Student: The target is a STAS domain-containing protein from an Omnitrophica bacterium: MSSENSKFDQESRVEDGIVIWEVNGALRQDNLGDLKKKLGKLLHEGHHYFIFDFEGLNALDSQGIGFFISALREIRSRNGRMVLIRVDAKFAALFELTLLNRVFEMFTDLETAKKSFGPVKDKEPV

The starting nanobody is: QVQLVESGGGLVQPGGSLRLSCAASGSDGDLLLMGWYRQAPGEQRESVASMNFVGRTNYADSVKGRFTISRDNAKNTVALQMNSLKPEDTAVYYCHALYYSRDIFNLYWGQGTQVTVSS

All structures and outcomes here are computed predictions, not measurements.

Numbering each chain sequentially, binder Phe53 in CDR2 packs against target Ile69, Leu72 and Arg73. Should Phe53Asp be considered a gain-of-binding variant?

Tutor: No, it is predicted to lose much binding. Aspartate forms salt bridges with target Arg73 and Arg76, but these apparently cannot replace the ring's nonpolar packing.

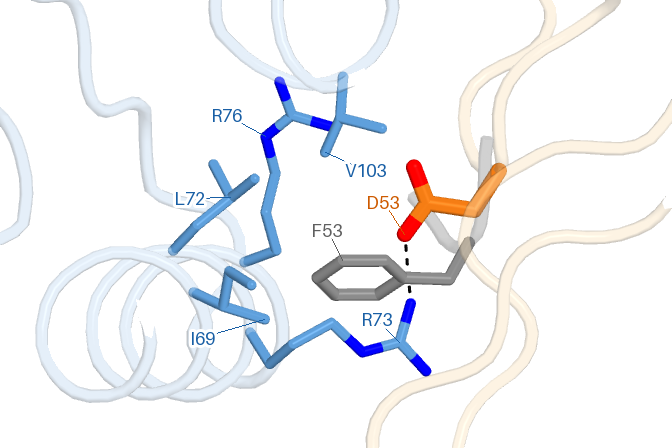
Phe53Asp by target Ile69, Leu72, Arg73 and Arg76, with the old side chain gray, the new orange and the target blue. The close-ups each come from a single predicted structure, whose polar contacts are dashed; the text goes by what most predictions agree on, which may be fewer bonds.

Student: Binder Tyr100 in CDR3 hydrogen-bonds to target Ser62's backbone and covers Gly66 and Ile69. Could Tyr100Gly cost some grip?

Tutor: Yes, the predicted grip loosens sharply, and no reliable pose emerges. Glycine probably leaves that helical surface uncovered.

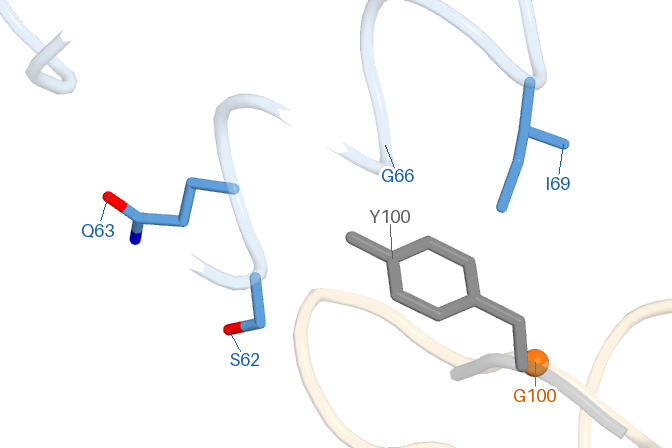
Tyr100Gly overlaid on the earlier pose, by target Ser62, Gly66 and Ile69.

Student: Binder Val54 in CDR2 touches target Leu72 and Arg76, its backbone hydrogen-bonding to the latter. How does Val54Gln affect complex formation?

Tutor: It is predicted to be disfavoured. Glutamine keeps both neighbours but loses the hydrogen bond, perhaps because a longer side chain shifts the loop.

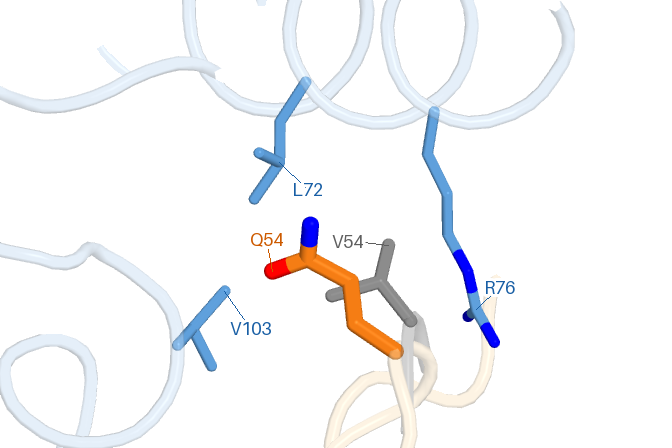
Val54Gln by target Leu72 and Arg76.

Student: In the binder's CDR2, Ser50 grazes target Arg102, and Arg56 rests on target Glu105. Does Ser50Ile + Arg56Lys gain affinity?

Tutor: No, predicted affinity falls steeply, with no dependable pose. Isoleucine may crowd the site, or lysine may reach less well; the pair leaves this open.

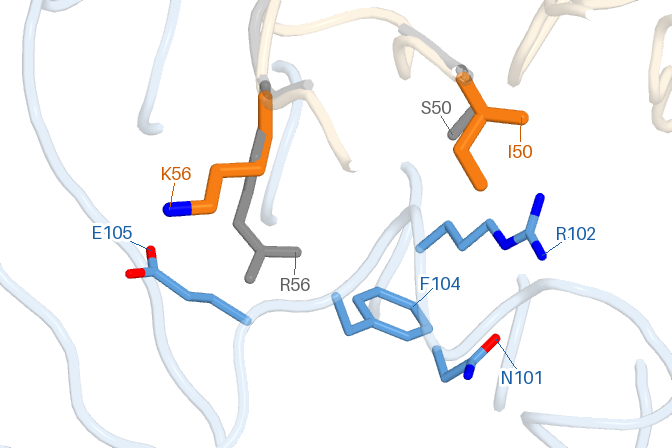
Ser50Ile + Arg56Lys overlaid on the earlier pose, by target Arg102 and Glu105.

Student: Binder Phe105 in CDR3 contacts target Ser62, Ile65, Ile69 and Leu100. Can Phe105Gly out-bind the parent sequence?

Tutor: No, it is predicted to fall short. Glycine makes no lasting contact, probably leaving a hydrophobic patch unfilled.

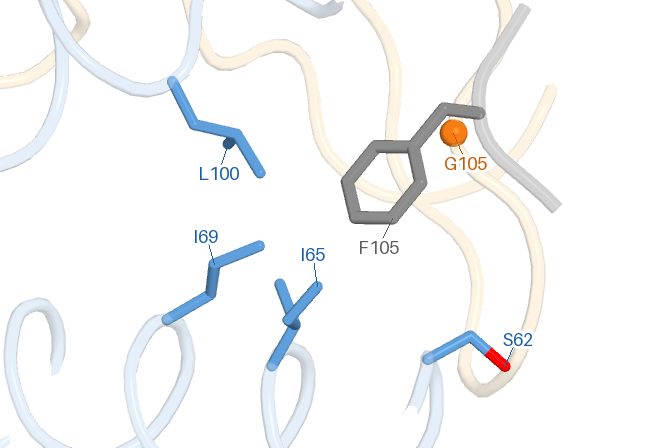
Phe105Gly by target Ser62, Ile65, Ile69 and Leu100.

Student: Binder Arg56 meets target Glu105, and binder Leu107 in CDR3 meets target Leu99. Is Arg56Phe + Leu107Val a gain-of-binding variant?

Tutor: No, a large loss is predicted. The binder docks differently, with phenylalanine on target Val103 and valine making no stable contact. Losing the positive charge may matter, but neither edit is isolated.

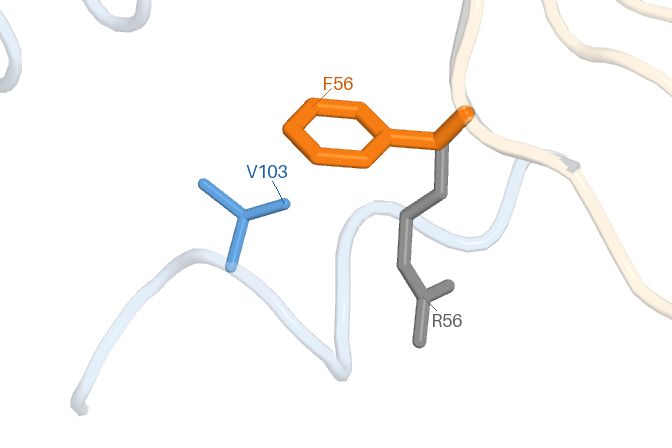
Arg56Phe by target Val103, with the old binder overlaid on the new pose.

Student: Could Tyr100Ala, at the binder tyrosine touching target Ser62, Gly66 and Ile69, loosen the grip?

Tutor: Yes, greatly, in the model. Alanine holds no steady contact. Together with glycine, this suggests the position needs the ring's reach, and perhaps its hydroxyl.

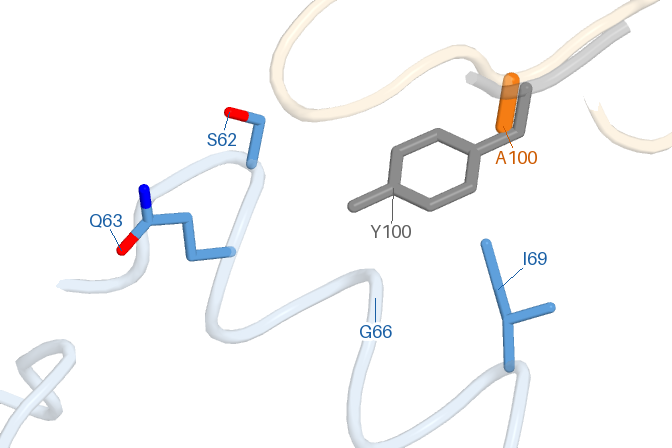
Tyr100Ala by target Ser62, Gly66 and Ile69.

Student: In the binder's CDR3, Leu98 touches target Leu99, while Asp103 hydrogen-bonds to target Ser62 and Gln63. Predict how Leu98Tyr + Asp103Glu affects complex formation.

Tutor: It is predicted to be disfavoured. Tyrosine adds a hydrogen bond to target Thr98's backbone, and glutamate keeps Gln63 but loses Ser62. Binder Leu33 also leaves target Leu99, so either larger side chain may disturb the fit.

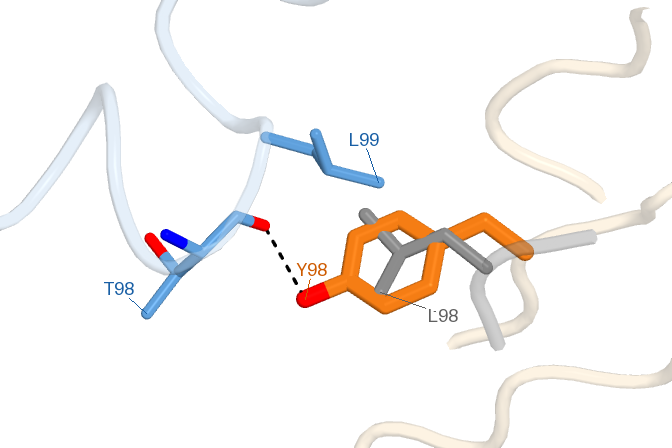
Leu98Tyr by target Thr98 and Leu99.

Student: Binder Asn52 in CDR2 hydrogen-bonds to the backbone of target Arg102 and Val103. Is Asn52Phe a gain-of-affinity substitution?

Tutor: No, predicted affinity drops heavily, and the pose becomes uncertain. A phenyl ring cannot make those bonds and is probably too bulky.

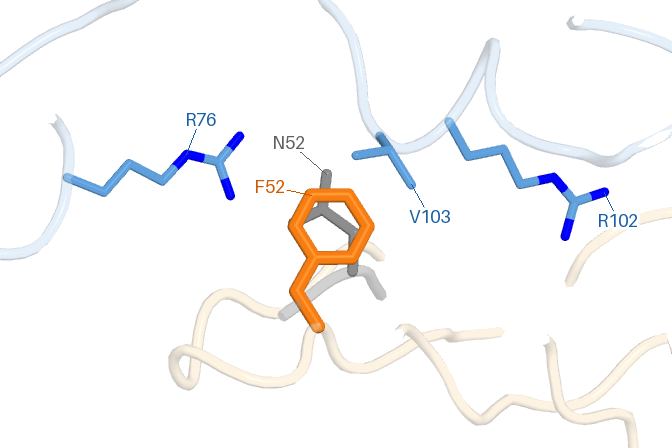
Asn52Phe by target Arg76, Arg102 and Val103.

Student: Binder Val54 lies against target Leu72 and Arg76, and binder Asp103 against target Ser62 and Gln63. Can Val54Thr + Asp103Gly out-bind the parent sequence?

Tutor: Yes, it is predicted to, and both edits join the parent sequence. Threonine, shaped like valine, keeps both packing partners. Glycine gives up Gln63 but retains the backbone bond to Ser62. The contacts don't explain the gain, and neither edit can take sole credit.

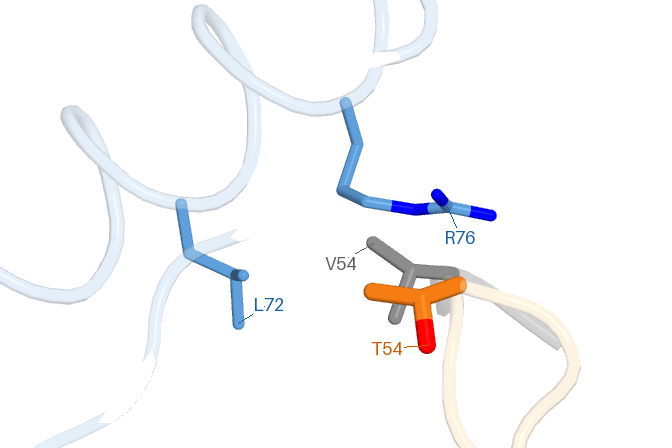
Val54Thr by target Leu72 and Arg76.

Student: Binder Phe53 now rests on target Leu72 and Arg73. Does Phe53His gain binding?

Tutor: No, it is predicted to lose a great deal, with no convincing pose. Histidine is aromatic but smaller and more polar; like aspartate, it probably suits this surface poorly.

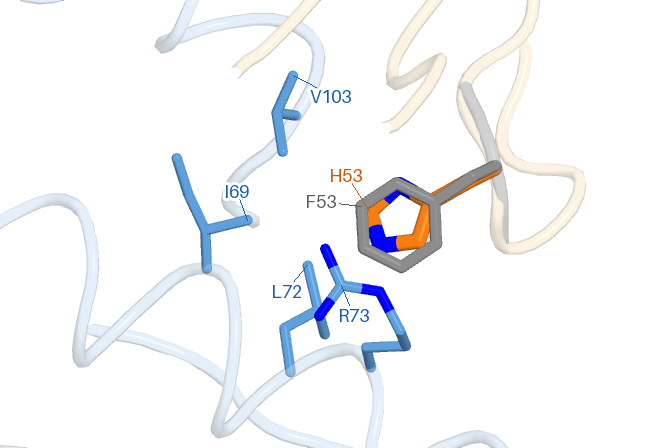
Phe53His overlaid on the earlier pose, by target Ile69, Leu72 and Arg73.

Student: Binder Thr54 touches target Leu72 and Arg76. Could Thr54Ser cost some grip?

Tutor: Yes, the predicted grip loosens. Serine keeps Arg76 but loses Leu72, presumably for want of a methyl group. Alongside glutamine, this points to a preference for compact, branched side chains.

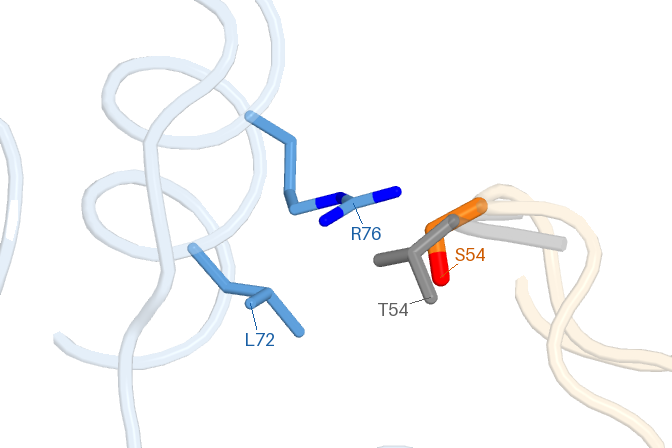
Thr54Ser by target Leu72 and Arg76.

Student: Binder Phe105 sits among target Ser62, Ile65, Ile69 and Leu100. What does Phe105Leu do to complex formation?

Tutor: It is predicted to be favoured, and the edit is kept. Leucine touches target Thr98 and Leu100, leaving the other partners. Given the glycine result, hydrophobic bulk seems useful here, and leucine may simply fit more comfortably than a ring.

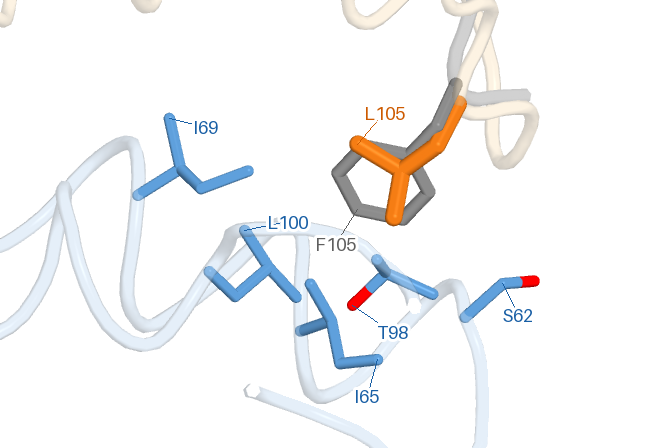
Phe105Leu by target Ser62, Ile65, Ile69, Thr98 and Leu100.

Student: Binder Ser50 only brushes target Arg102. Does Ser50Pro improve affinity?

Tutor: No, predicted affinity declines. Proline does press against Arg102, but it is rigid and lacks a backbone NH, which may distort the binder's strand.

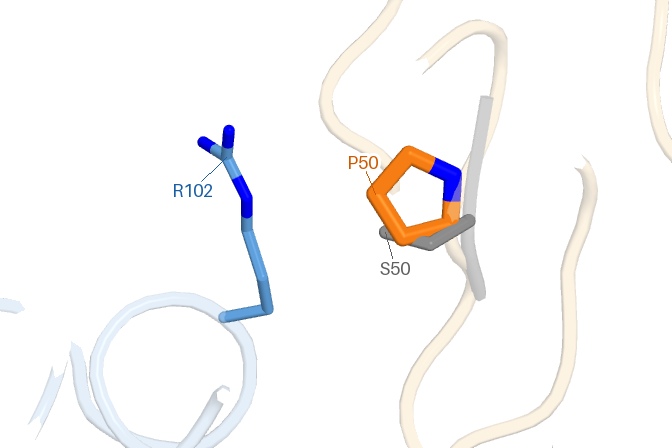
Ser50Pro by target Arg102.

Student: Binder Leu32 in CDR1 touches target Ile69, and binder Arg56 now forms a salt bridge with target Glu105. Can Leu32Gln + Arg56Leu beat the parent sequence?

Tutor: No, it is predicted to fall far short, without a trustworthy pose. The pair removes both a hydrophobic side chain and a charge partner, and either could be responsible.

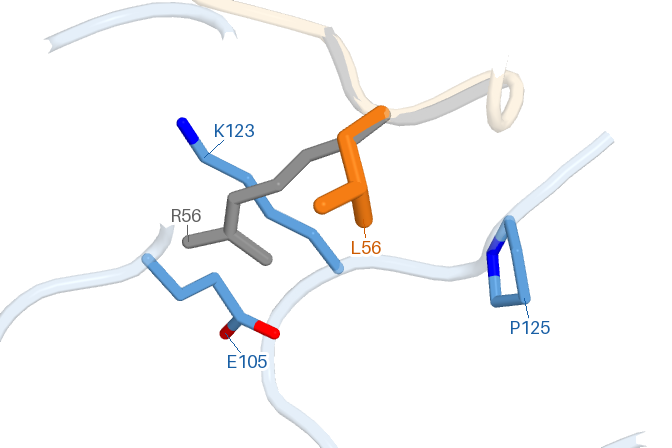
Arg56Leu overlaid on the earlier pose, by target Glu105, Lys123 and Pro125.

Student: Binder Leu107 packs against target Leu99. Should Leu107Asn count as a gain-of-binding variant?

Tutor: Yes, it is predicted to gain binding, and it enters the parent sequence. Asparagine hardly reaches Leu99, so the contacts offer no explanation, though the old packing appears dispensable.

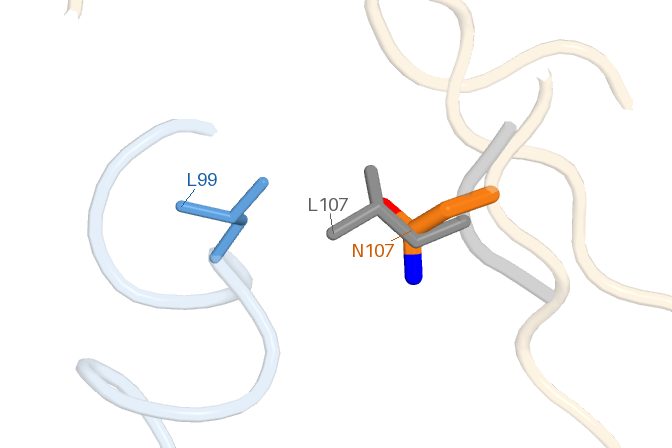
Leu107Asn by target Leu99.

Student: Could Ser50Gln, at the binder serine skimming target Arg102, cost any grip?

Tutor: No, the predicted grip stays about as before, so serine remains. Glutamine hydrogen-bonds to Arg102, as does binder Asn58, but these bonds may only replace ones made with water.

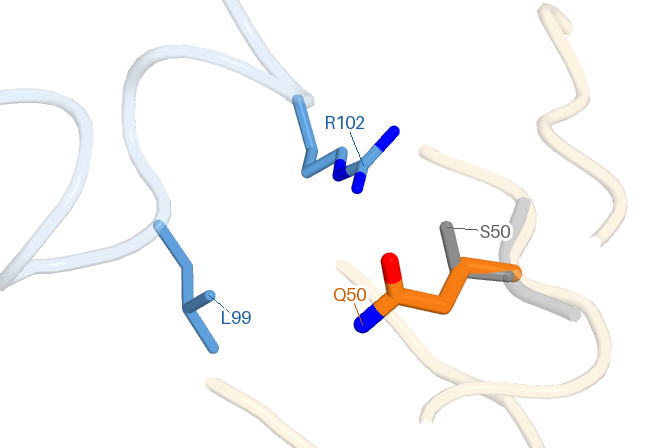
Ser50Gln by target Leu99 and Arg102.

Student: Which design is best overall?

Tutor: The one carrying Val54Thr + Asp103Gly + Phe105Leu + Leu107Asn, predicted to bind far better than the start, with a confidently modelled interface: QVQLVESGGGLVQPGGSLRLSCAASGSDGDLLLMGWYRQAPGEQRESVASMNFTGRTNYADSVKGRFTISRDNAKNTVALQMNSLKPEDTAVYYCHALYYSRGILNNYWGQGTQVTVSS

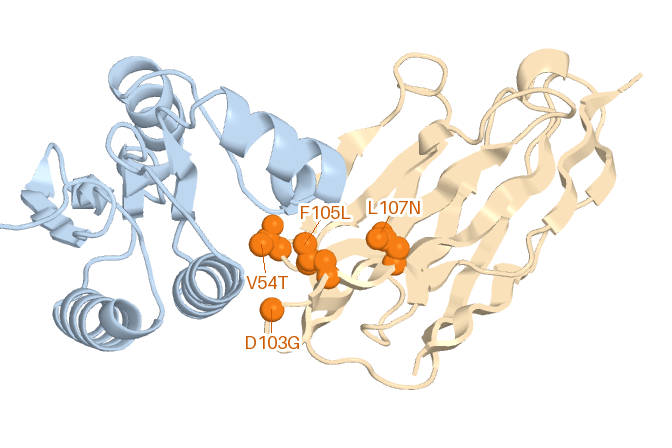
The final complex, target pale blue and binder pale orange, with changed side chains as orange spheres.

Student: What does this target want from a binder?

Tutor: The predictions favor covering its helices with well-fitted side chains: binder Phe53 on target Leu72 and Arg73, binder Tyr100 over target Ser62, Gly66 and Ile69, and a compact, branched residue at binder 54 against target Leu72 and Arg76. Binder Asn52 supplies a small amide for the backbone of target Arg102 and Val103, while binder 105 prefers leucine against target Thr98 and Leu100.

Binder Arg56, facing target Glu105, seems worth keeping, although it was only ever changed in pairs. Binder 103 can do without a side chain, and 107 can be polar.

The predictions argue against polar replacements at binder 53, tiny residues at 100 or 105, a ring at 52 and proline at 50. Added salt bridges or hydrogen bonds do not by themselves ensure better predicted binding.